A tyrosine sits on a strand of our target, a single-stranded DNA-binding protein, next to a helix that mixes glutamates with leucines. We approach this surface with an antibody Fv. All the structures and binding effects here are computed estimates, and none has been tested experimentally.

Here is the target: MVVQSYDENKVVLSGRLVQDPVLKYTLSKTPVLRFTLAVNTFYKDKKETLYIPVVAYSELALEVSSLIKKGTRIRVEGRLVNRKIKFSNEEEHKLVEVVANKIEVFAK

And here is our starting binder: VH: QVQLVESGGGVVQPGRSLRLSCAASGFTEITLSMHWVRQAPGKGLEWVAVIFIPPNVKYYADSVKGRFTISRDNSKNTLYLQMNSLRAEDTAVYYCARYVLKDPYTIETRYIWGQGTMVTVSS VL: DIQMTQSPSTLSASVGDRVTITCRASQSILYNLAWYQQKPGKAPKLLIYKADELESGVPLRFSGSGSGTEFTLTISSLQPDDFATYYCQQKFSLYTFGQGTKVEIK

Here is the predicted structure of the unmutated complex.
């Protein structure tokens, strides 16, 4: 018998990077790698594309930053989180992004 | 088989400077970061400094900020620690370490440690 | 500026005992924690990375658990080779070691 004391939040995606990833360091000096993943699925020969922001932290960010670029196909395991962003008109929007805990790179 | 060998340790007076070197022997494919870690006699481990590669960003522990400088020479595959204004509390064995990518297909990594070089700061 | 606190500082145990060492972070580090073993005169040896992943060549009696701010290293049945000092290290924001736990015979 399994007892869970909290909700589940797990995501597994595969897809290709839309643009080169951006490696930055936070004020607390944590490496942060950000990119957008294009995830294609097909239903009755119709292509549907999900564009989902992905963030990797710390040593995971370092591990993959030189290995992935625009067009690289990867598999990401992680969780969904909300991120608030401000636009230039001072509107706040919530975006959903994946915080990665595992990334695998597919061979070409 | 990568080996890291520290050198440049010794006995120096307070206020003086010392430069440590860490040479890699054997061939290392991809280095993600390079580190200095120290351990005072009979005490615990203390991280000192890191250089992230890329883009060559450097960070220091508060205890050494402004006195120590981490650097590297890519052509010699060597890491350096310039230690200025040395104090008695800097007395320690200094280890270098590298975080490396051992397999880009599986994204397997490891830390490789040197055996240490002793720095003694005493009058 | 993440502080790591280990407990206990010293632990006396007999061969065959189950040994548990805890490490607490001053703020969440997710799973970015490593455990090291160190014997006198030697460089530290990595045991556990990413909180619960066993490094290659490390005996199966070692295991790690935890996430966020609380982490545990467990030795299921202590062996003579396991008398050493153990350190945790956070790797989320720079690198900070705990103060160490010396595991002694008896």
């Amino acid at each position: 018998m399994v007892v869970q004391s909290y909700d589940e939040n797990k995501v597994v995606l595969s897809g290709r990077l839309v643009q080169d990833p951006v490696l930055k360091y936070t004020l607390s000096k944590t490496p942060v790698l950000r990119f957008t993943l294009a995830v294609n699925t097909f239903y009755k020969d119709k292509k549907e594309t999900l564009y989902i922001p992905v963030v990797a932290y710390s040593e995971l960010a370092l591990e993959v930053s030189s290995l992935i670029k625009k067009g690289t196909r990867i598999r990401v395991e992680g969780r969904l989180v909300n991120r608030k962003i401000k636009f230039s008109n001072e509107e706040e929007h919530k975006l959903v992004e994946v915080v990665a805990n595992k990334i695998e790179v597919f061979a070409k | 088989q990568v080996q890291l060998v520290e050198s440049g340790g010794g006995v120096v007076q307070p206020g003086r400077s010392l430069r440590l070197s860490c040479a890699a022997s054997g061939f290392t494919e991809i280095t993600l970061s390079m580190h200095w870690v120290r351990q005072a006699p009979g005490k615990g481990l203390e991280w000192v400094a890191v250089i992230f590669i890329p883009p060559n960003v450097k960070y220091y522990a508060d205890s050494v900020k402004g006195r120590f400088t981490i650097s590297r020479d890519n052509s010699k595959n060597t890491l350096y620690l310039q230690m200025n204004s040395l104090r008695a509390e800097d007395t320690a064995v200094y280890y270098c370490a590298r975080y490396v990518l051992k397999d880009p297909y599986t994204i397997e990594t490891r830390y490789i440690w040197g055996q240490g070089t002793m720095v003694t700061v005493s009058s | 500026d993440i502080q790591m606190t280990q407990s206990p500082s010293t632990l006396s145990a007999s061969v065959g005992d189950r040994v548990t060492i805890t490490c607490r972070a001053s703020q969440s580090i997710l799973y970015n924690l490593a455990w090291y073993q160190q014997k006198p005169g030697k460089a530290p040896k990595l045991l556990i990375y990413k909180a619960d992943e066993l490094e290659s060549g490390v005996p199966l009696r070692f295991s790690g658990s935890g996430s966020g701010t609380e982490f545990t290293l467990t030795i299921s049945s202590l062996q003579p080779d396991d008398f050493a000092t153990y350190y945790c290290q956070q790797k989320f924001s720079l690198y900070t070691f705990g103060q160490g736990t010396k595991v002694e015979i008896k």

Numbering runs sequentially along each chain. I call binder residues heavy or light, and all others belong to the target. That tyrosine, Tyr25, faces heavy CDR-H2, while Glu59 and Glu63 on the helix face CDR-H3. Each mutant is built on the baseline, the best design so far, and its swaps carry forward only if it improves on it.

We begin with heavy Tyr111Trp, which shows a predicted loss of affinity against the baseline. This CDR-H3 tyrosine rests against Glu59 and hydrogen-bonds to it. Tryptophan is bulkier and lacks the hydroxyl, which may be why the mutant cannot be placed reliably on the target.

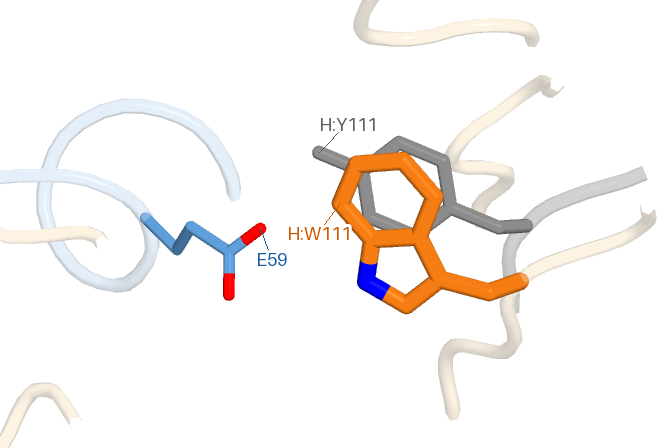
Heavy Tyr111Trp beside Glu59, with the old side chain gray, the new one orange and the target blue. Only one of the repeated predictions is pictured each time, with dashes for its possible hydrogen bonds; only those that persist from model to model count as bonds in the text.

With heavy Leu32Ala and Phe52Leu in place, the binder is expected to bind worse. The CDR-H1 leucine touches Leu62 and Glu63, and the CDR-H2 phenylalanine lies against Tyr25, Pro31 and Leu62. Both swaps remove nonpolar surface around Leu62, but the mutant's docking is uncertain and either could be responsible.

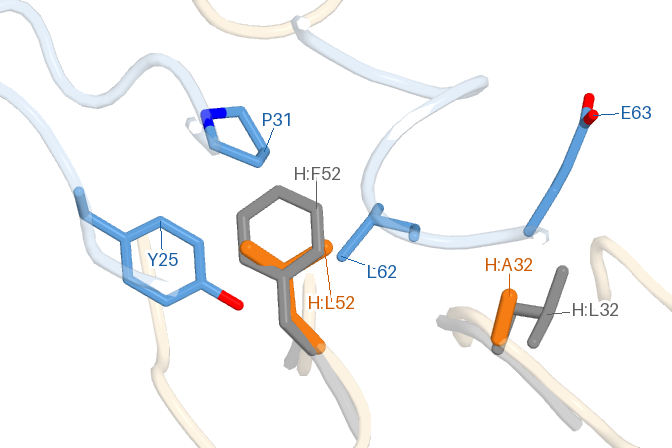
Heavy Phe52Leu and Leu32Ala with Tyr25, Pro31, Leu62 and Glu63.

The mutant pairing heavy Phe52Tyr with light Glu53Lys gains predicted affinity and becomes the baseline. The ring keeps Tyr25, Pro31 and Leu62 while adding a hydroxyl. Light position 53, in CDR-L2, makes no lasting contact either way, though a positive charge might suit the acidic helix. The contacts don't explain this gain.

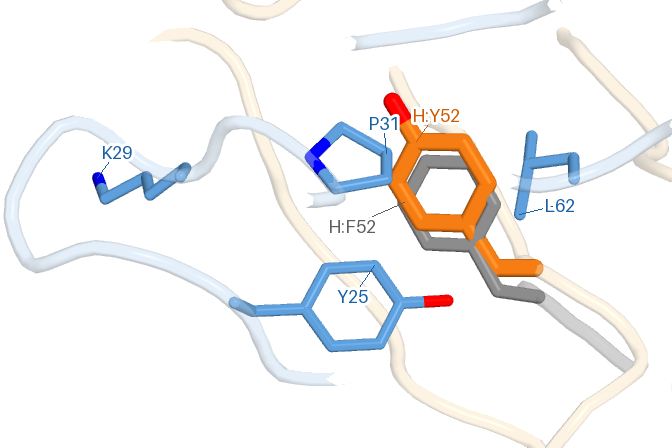
Heavy Phe52Tyr among Tyr25, Lys29, Pro31 and Leu62.

Compared with that baseline, heavy Pro55Leu with Tyr99His shows a computed gain, so both carry forward. The CDR-H2 leucine still touches Tyr25, and the CDR-H3 histidine stays against Glu59 and Glu63 but loses the hydrogen bond to Glu63. Heavy Pro54 picks up Leu23 and Leu62, and heavy Pro104 picks up Leu67, while heavy Ile107 leaves Leu67 and Val105. This redistributed packing may outweigh the lost bond.

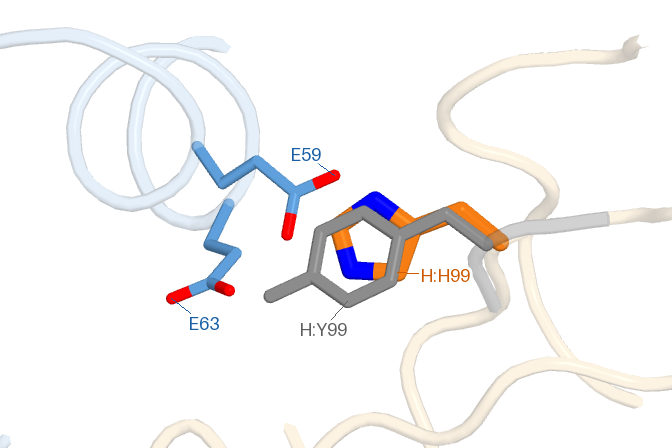
Heavy Tyr99His beside Glu59 and Glu63.

With light Lys91Gln and Tyr95Lys, we expect much weaker binding. Both positions are in CDR-L3, where the original lysine leans on Glu59 and the tyrosine only grazes it. No dependable complex emerges, so we cannot say whether moving the charge or losing the ring matters more.

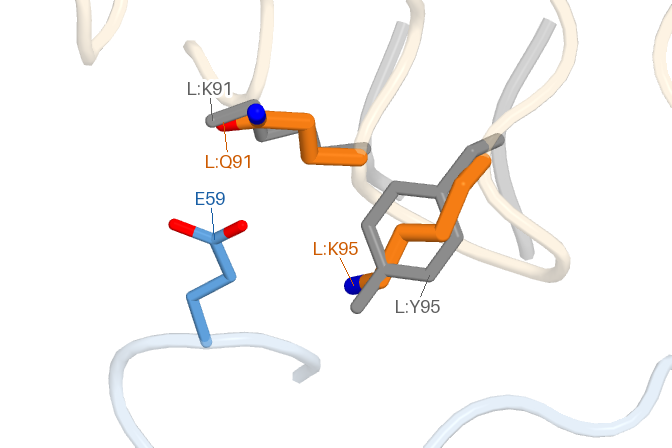
Light Lys91Gln and Tyr95Lys near Glu59.

The heavy Tyr52Ile, Pro104Trp mutant loses a great deal of predicted affinity, and its placement is unresolved. One swap takes the ring away from Tyr25, Pro31 and Leu62. The other puts a bulky indole where a compact CDR-H3 proline meets Leu67. Either could spoil the fit.

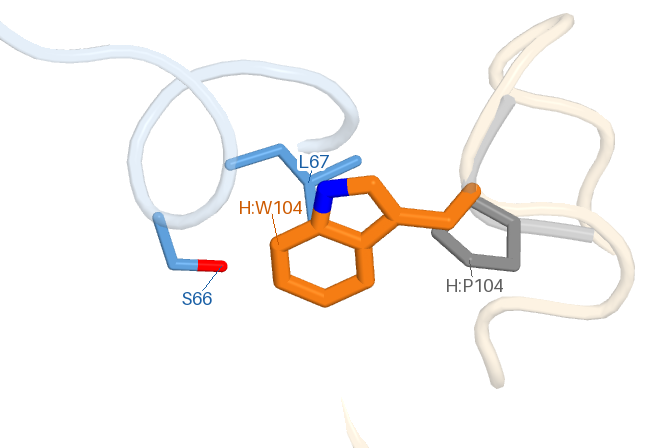
Heavy Pro104Trp, overlaid on the earlier design's pose, with Ser66 and Leu67.

Against the baseline, heavy Thr109Ser shows a predicted gain, and we keep it. Serine preserves this CDR-H3 position's packing and hydrogen bond with Glu63. Heavy Leu32 now engages Leu62 and heavy Ile107 reaches Ile103, although heavy His99 leaves Glu63. Shedding a methyl group perhaps lets the neighbors settle more snugly.

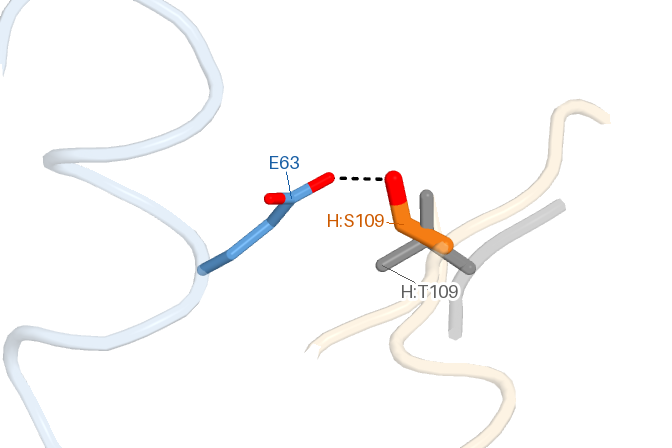
Heavy Thr109Ser next to Glu63.

With light Tyr31Ser and Ser93Tyr, modelled binding is far worse. In CDR-L1, the new serine loses contact with Asn101. In CDR-L3, the new tyrosine touches Ser28 but gives up the hydrogen bond to its backbone. Backbone hydrogen bonds from heavy Pro54 to Tyr25 and light Phe92 to Ser58 also go. New polar contacts, including a salt bridge from light Lys91 to Glu59, apparently cannot compensate.

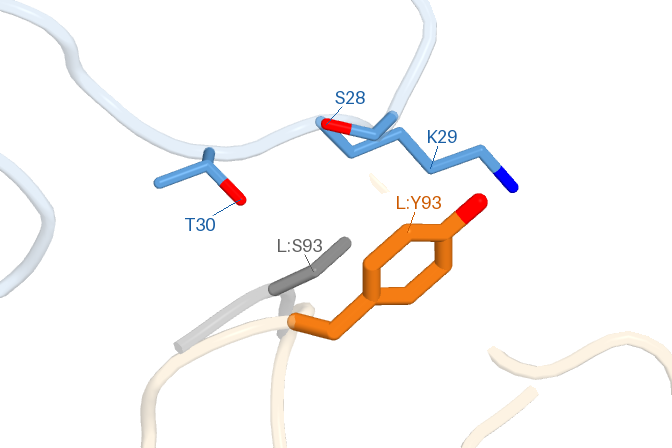
Light Ser93Tyr alongside Ser28, Lys29 and Thr30.

The heavy Ser109Lys mutant loses predicted affinity. It trades the hydrogen bond to Glu63 for a salt bridge, but heavy Leu32 comes off Leu62, and heavy Ile107 comes off Glu63 and Val64. The long side chain seems to cost more in packing than its charge earns.

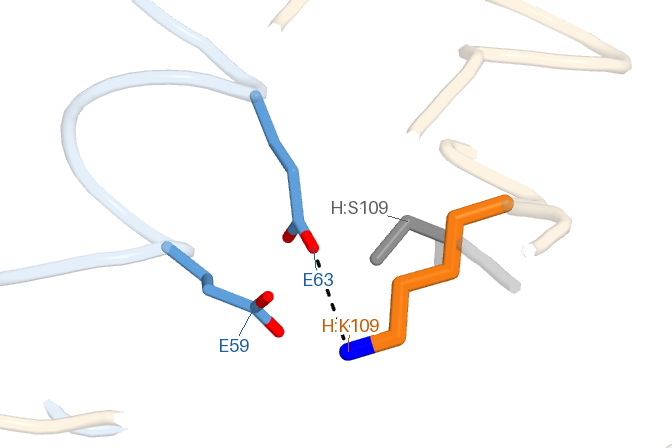
Heavy Ser109Lys with Glu59 and Glu63.

Relative to the baseline, heavy Tyr52His with light Lys91Ser shows essentially no computed change, so neither is kept. Histidine loses Pro31 but stays against Tyr25 and Leu62 and hydrogen-bonds to Tyr25, while serine hydrogen-bonds to Glu59. These bonds may offset losses elsewhere, including the one from heavy Pro54 to Tyr25.

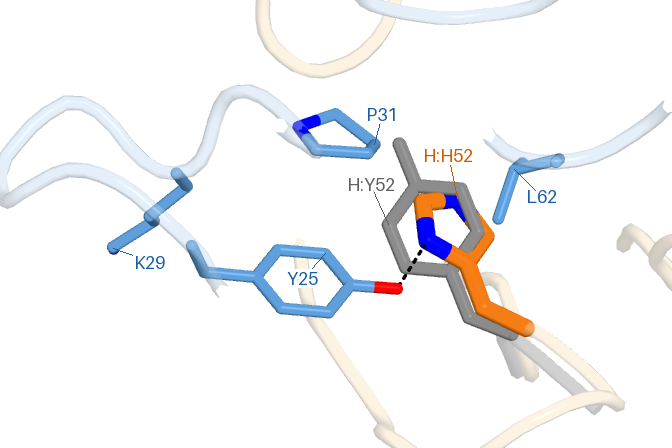
Heavy Tyr52His among Tyr25, Lys29, Pro31 and Leu62.

With light Leu30Gln and Lys91Ser together, the binder is expected to bind far worse, and it finds no convincing position. The CDR-L1 leucine only brushes Tyr57, Arg79 and Val99. Since the serine facing Glu59 is tolerated in the previous mutant, suspicion falls on the glutamine, but neither swap is tested alone.

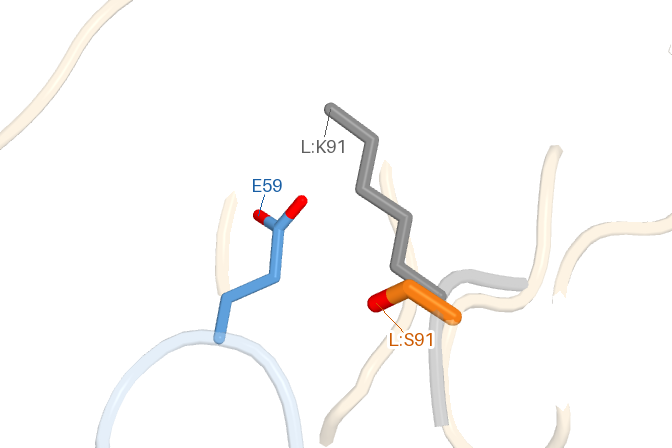
Light Lys91Ser, overlaid on the earlier design's pose, near Glu59.

The mutant with heavy Tyr52Glu and light Leu94Phe drops sharply in predicted affinity, with no trustworthy docking. Glutamate brings charge to the nonpolar patch of Tyr25, Pro31 and Leu62, where shedding water is probably costly. The phenylalanine could also crowd Lys29, which the CDR-L3 leucine touches.

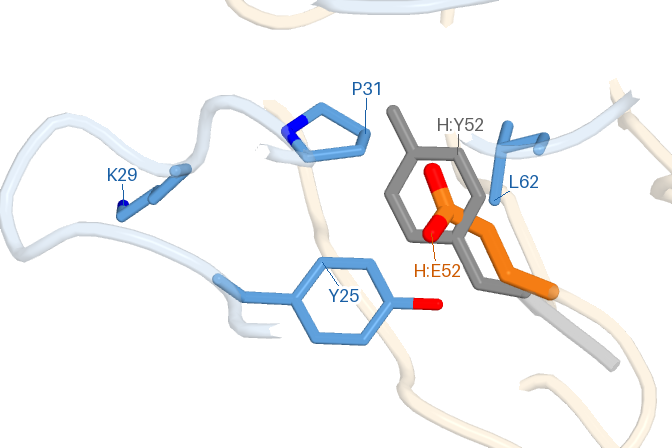
Heavy Tyr52Glu, overlaid on the earlier design's pose, with Tyr25, Lys29, Pro31 and Leu62.

Compared with the baseline, heavy Pro54Trp shows a large predicted loss. This CDR-H2 proline nestles against Leu23 and Leu62, and its backbone hydrogen-bonds to Tyr25. The mutant's binding mode is unclear, but tryptophan likely overfills the space or alters the loop's shape.

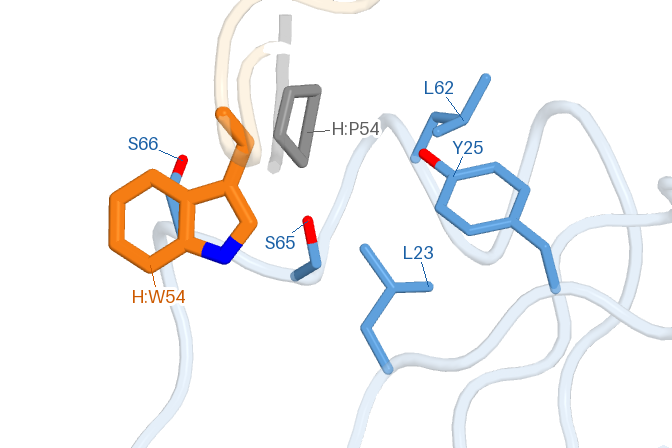
Heavy Pro54Trp with Leu23, Tyr25, Leu62, Ser65 and Ser66.

With heavy Tyr111Lys in place, computed binding is weaker. Despite its complementary charge, lysine makes no steady contact, so the tyrosine's packing and hydrogen bond with Glu59 are gone. Heavy His99 bonds to Glu63 and light Lys91 forms a salt bridge with Glu59, seemingly without making up the difference.

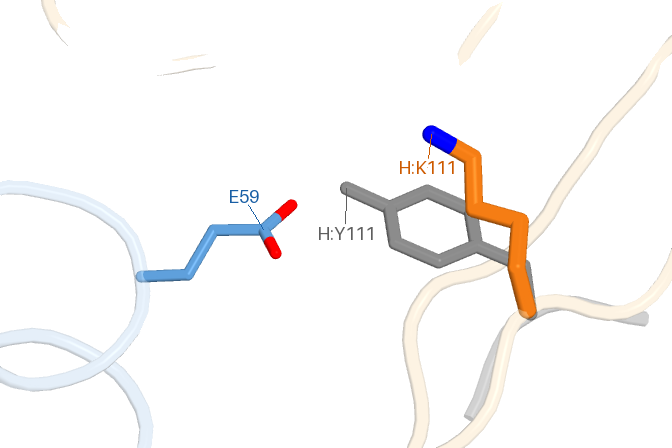
Heavy Tyr111Lys near Glu59.

The heavy Leu55Phe, Pro104Phe mutant roughly keeps its predicted affinity, and the baseline stands. The first ring shifts contact from Tyr25 to Leu23, and the second keeps Leu67. Both positions appear to accept a phenyl ring, with no net benefit from the pair.

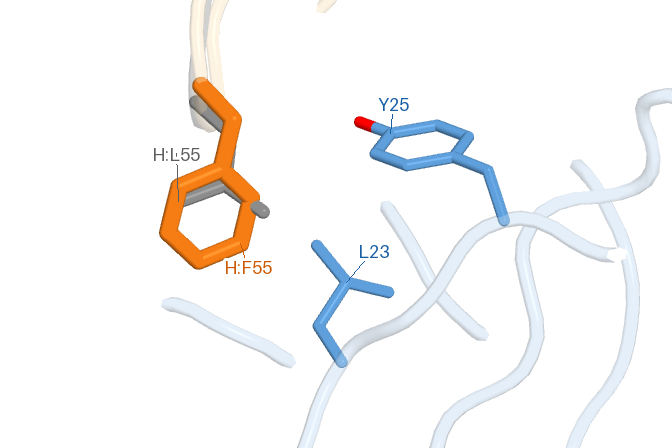
Heavy Leu55Phe beside Leu23 and Tyr25.

Against the baseline, heavy Leu32Asp with Ser109Asp shows a steep computed loss. Both original residues touch Glu63, and the leucine also covers Leu62. Repulsion between the new carboxylates and Glu63 is a reasonable guess, though the modelled complex is too uncertain to confirm it.

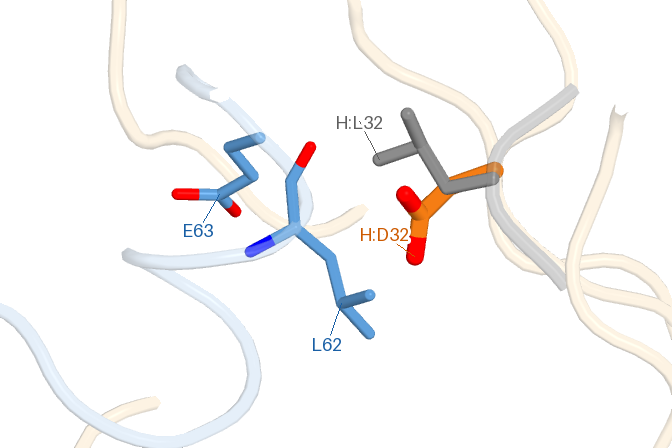
Heavy Leu32Asp, overlaid on the earlier design's pose, with Leu62 and Glu63.

With heavy Tyr52Pro, we expect far weaker binding, and no clear arrangement emerges. Proline removes the aromatic face presented to Tyr25, Pro31 and Leu62, and its constrained backbone may distort CDR-H2.

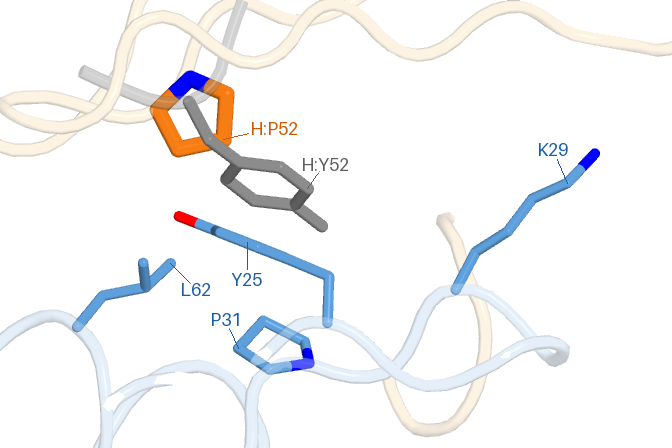
Heavy Tyr52Pro among Tyr25, Lys29, Pro31 and Leu62.

The heavy Ile30Val mutant keeps about the same predicted affinity and is not adopted. Neither side chain at this CDR-H1 position holds a contact with the target. Heavy Ile107 slips off Ile103, apparently at little cost.

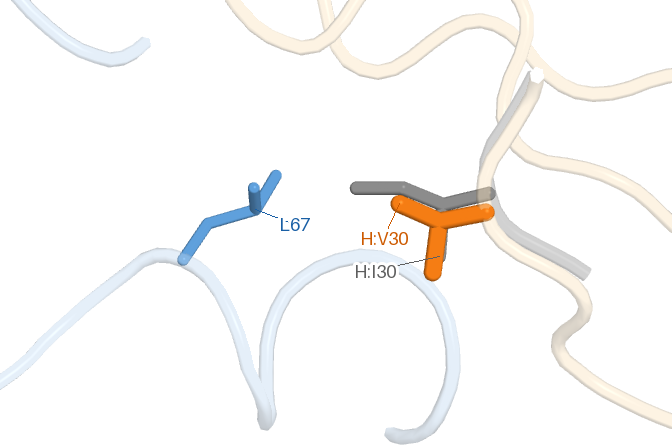
Heavy Ile30Val shown with Leu67.

Our best design therefore carries heavy Phe52Tyr, Pro55Leu, Tyr99His and Thr109Ser, plus light Glu53Lys. It is predicted to bind far better than the start, with a confidently modelled interface.

Here is its sequence: VH: QVQLVESGGGVVQPGRSLRLSCAASGFTEITLSMHWVRQAPGKGLEWVAVIYIPLNVKYYADSVKGRFTISRDNSKNTLYLQMNSLRAEDTAVYYCARHVLKDPYTIESRYIWGQGTMVTVSS VL: DIQMTQSPSTLSASVGDRVTITCRASQSILYNLAWYQQKPGKAPKLLIYKADKLESGVPLRFSGSGSGTEFTLTISSLQPDDFATYYCQQKFSLYTFGQGTKVEIK

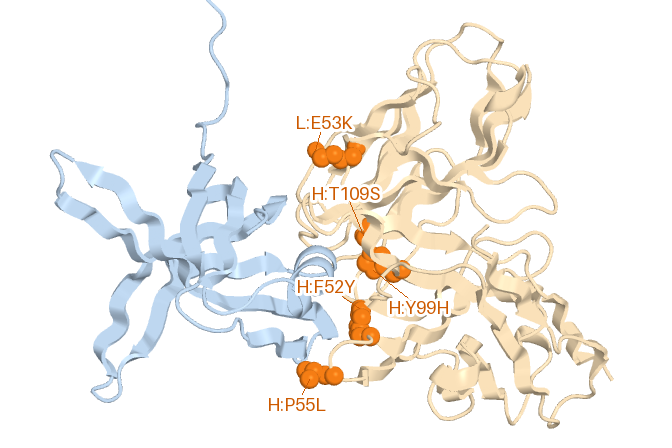
The whole final complex, with the target pale blue, the binder pale orange and the side chains that differ from the start as orange spheres.

So what does this target want? Around Leu23, Tyr25, Pro31 and Leu62, the predictions favor a compact proline at heavy 54 and an aromatic ring at heavy 52. Every mutant lacking that ring fares worse, although most carry a second swap. Along the helix, they favor nonpolar packing from heavy Leu32 and Ile107, with hydroxyls for the glutamates: tyrosine at heavy 111 for Glu59, and a small serine at heavy 109 for Glu63. Paired swaps also suggest keeping light Leu30, Tyr31 and Ser93.

The predictions argue against tryptophan at heavy 54 or 111, and, less directly, against acidic residues facing Leu62 and Glu63. They also disfavor lysine in place of either glutamate-binding hydroxyl. On this surface, close fit appears to count for more than opposite charge.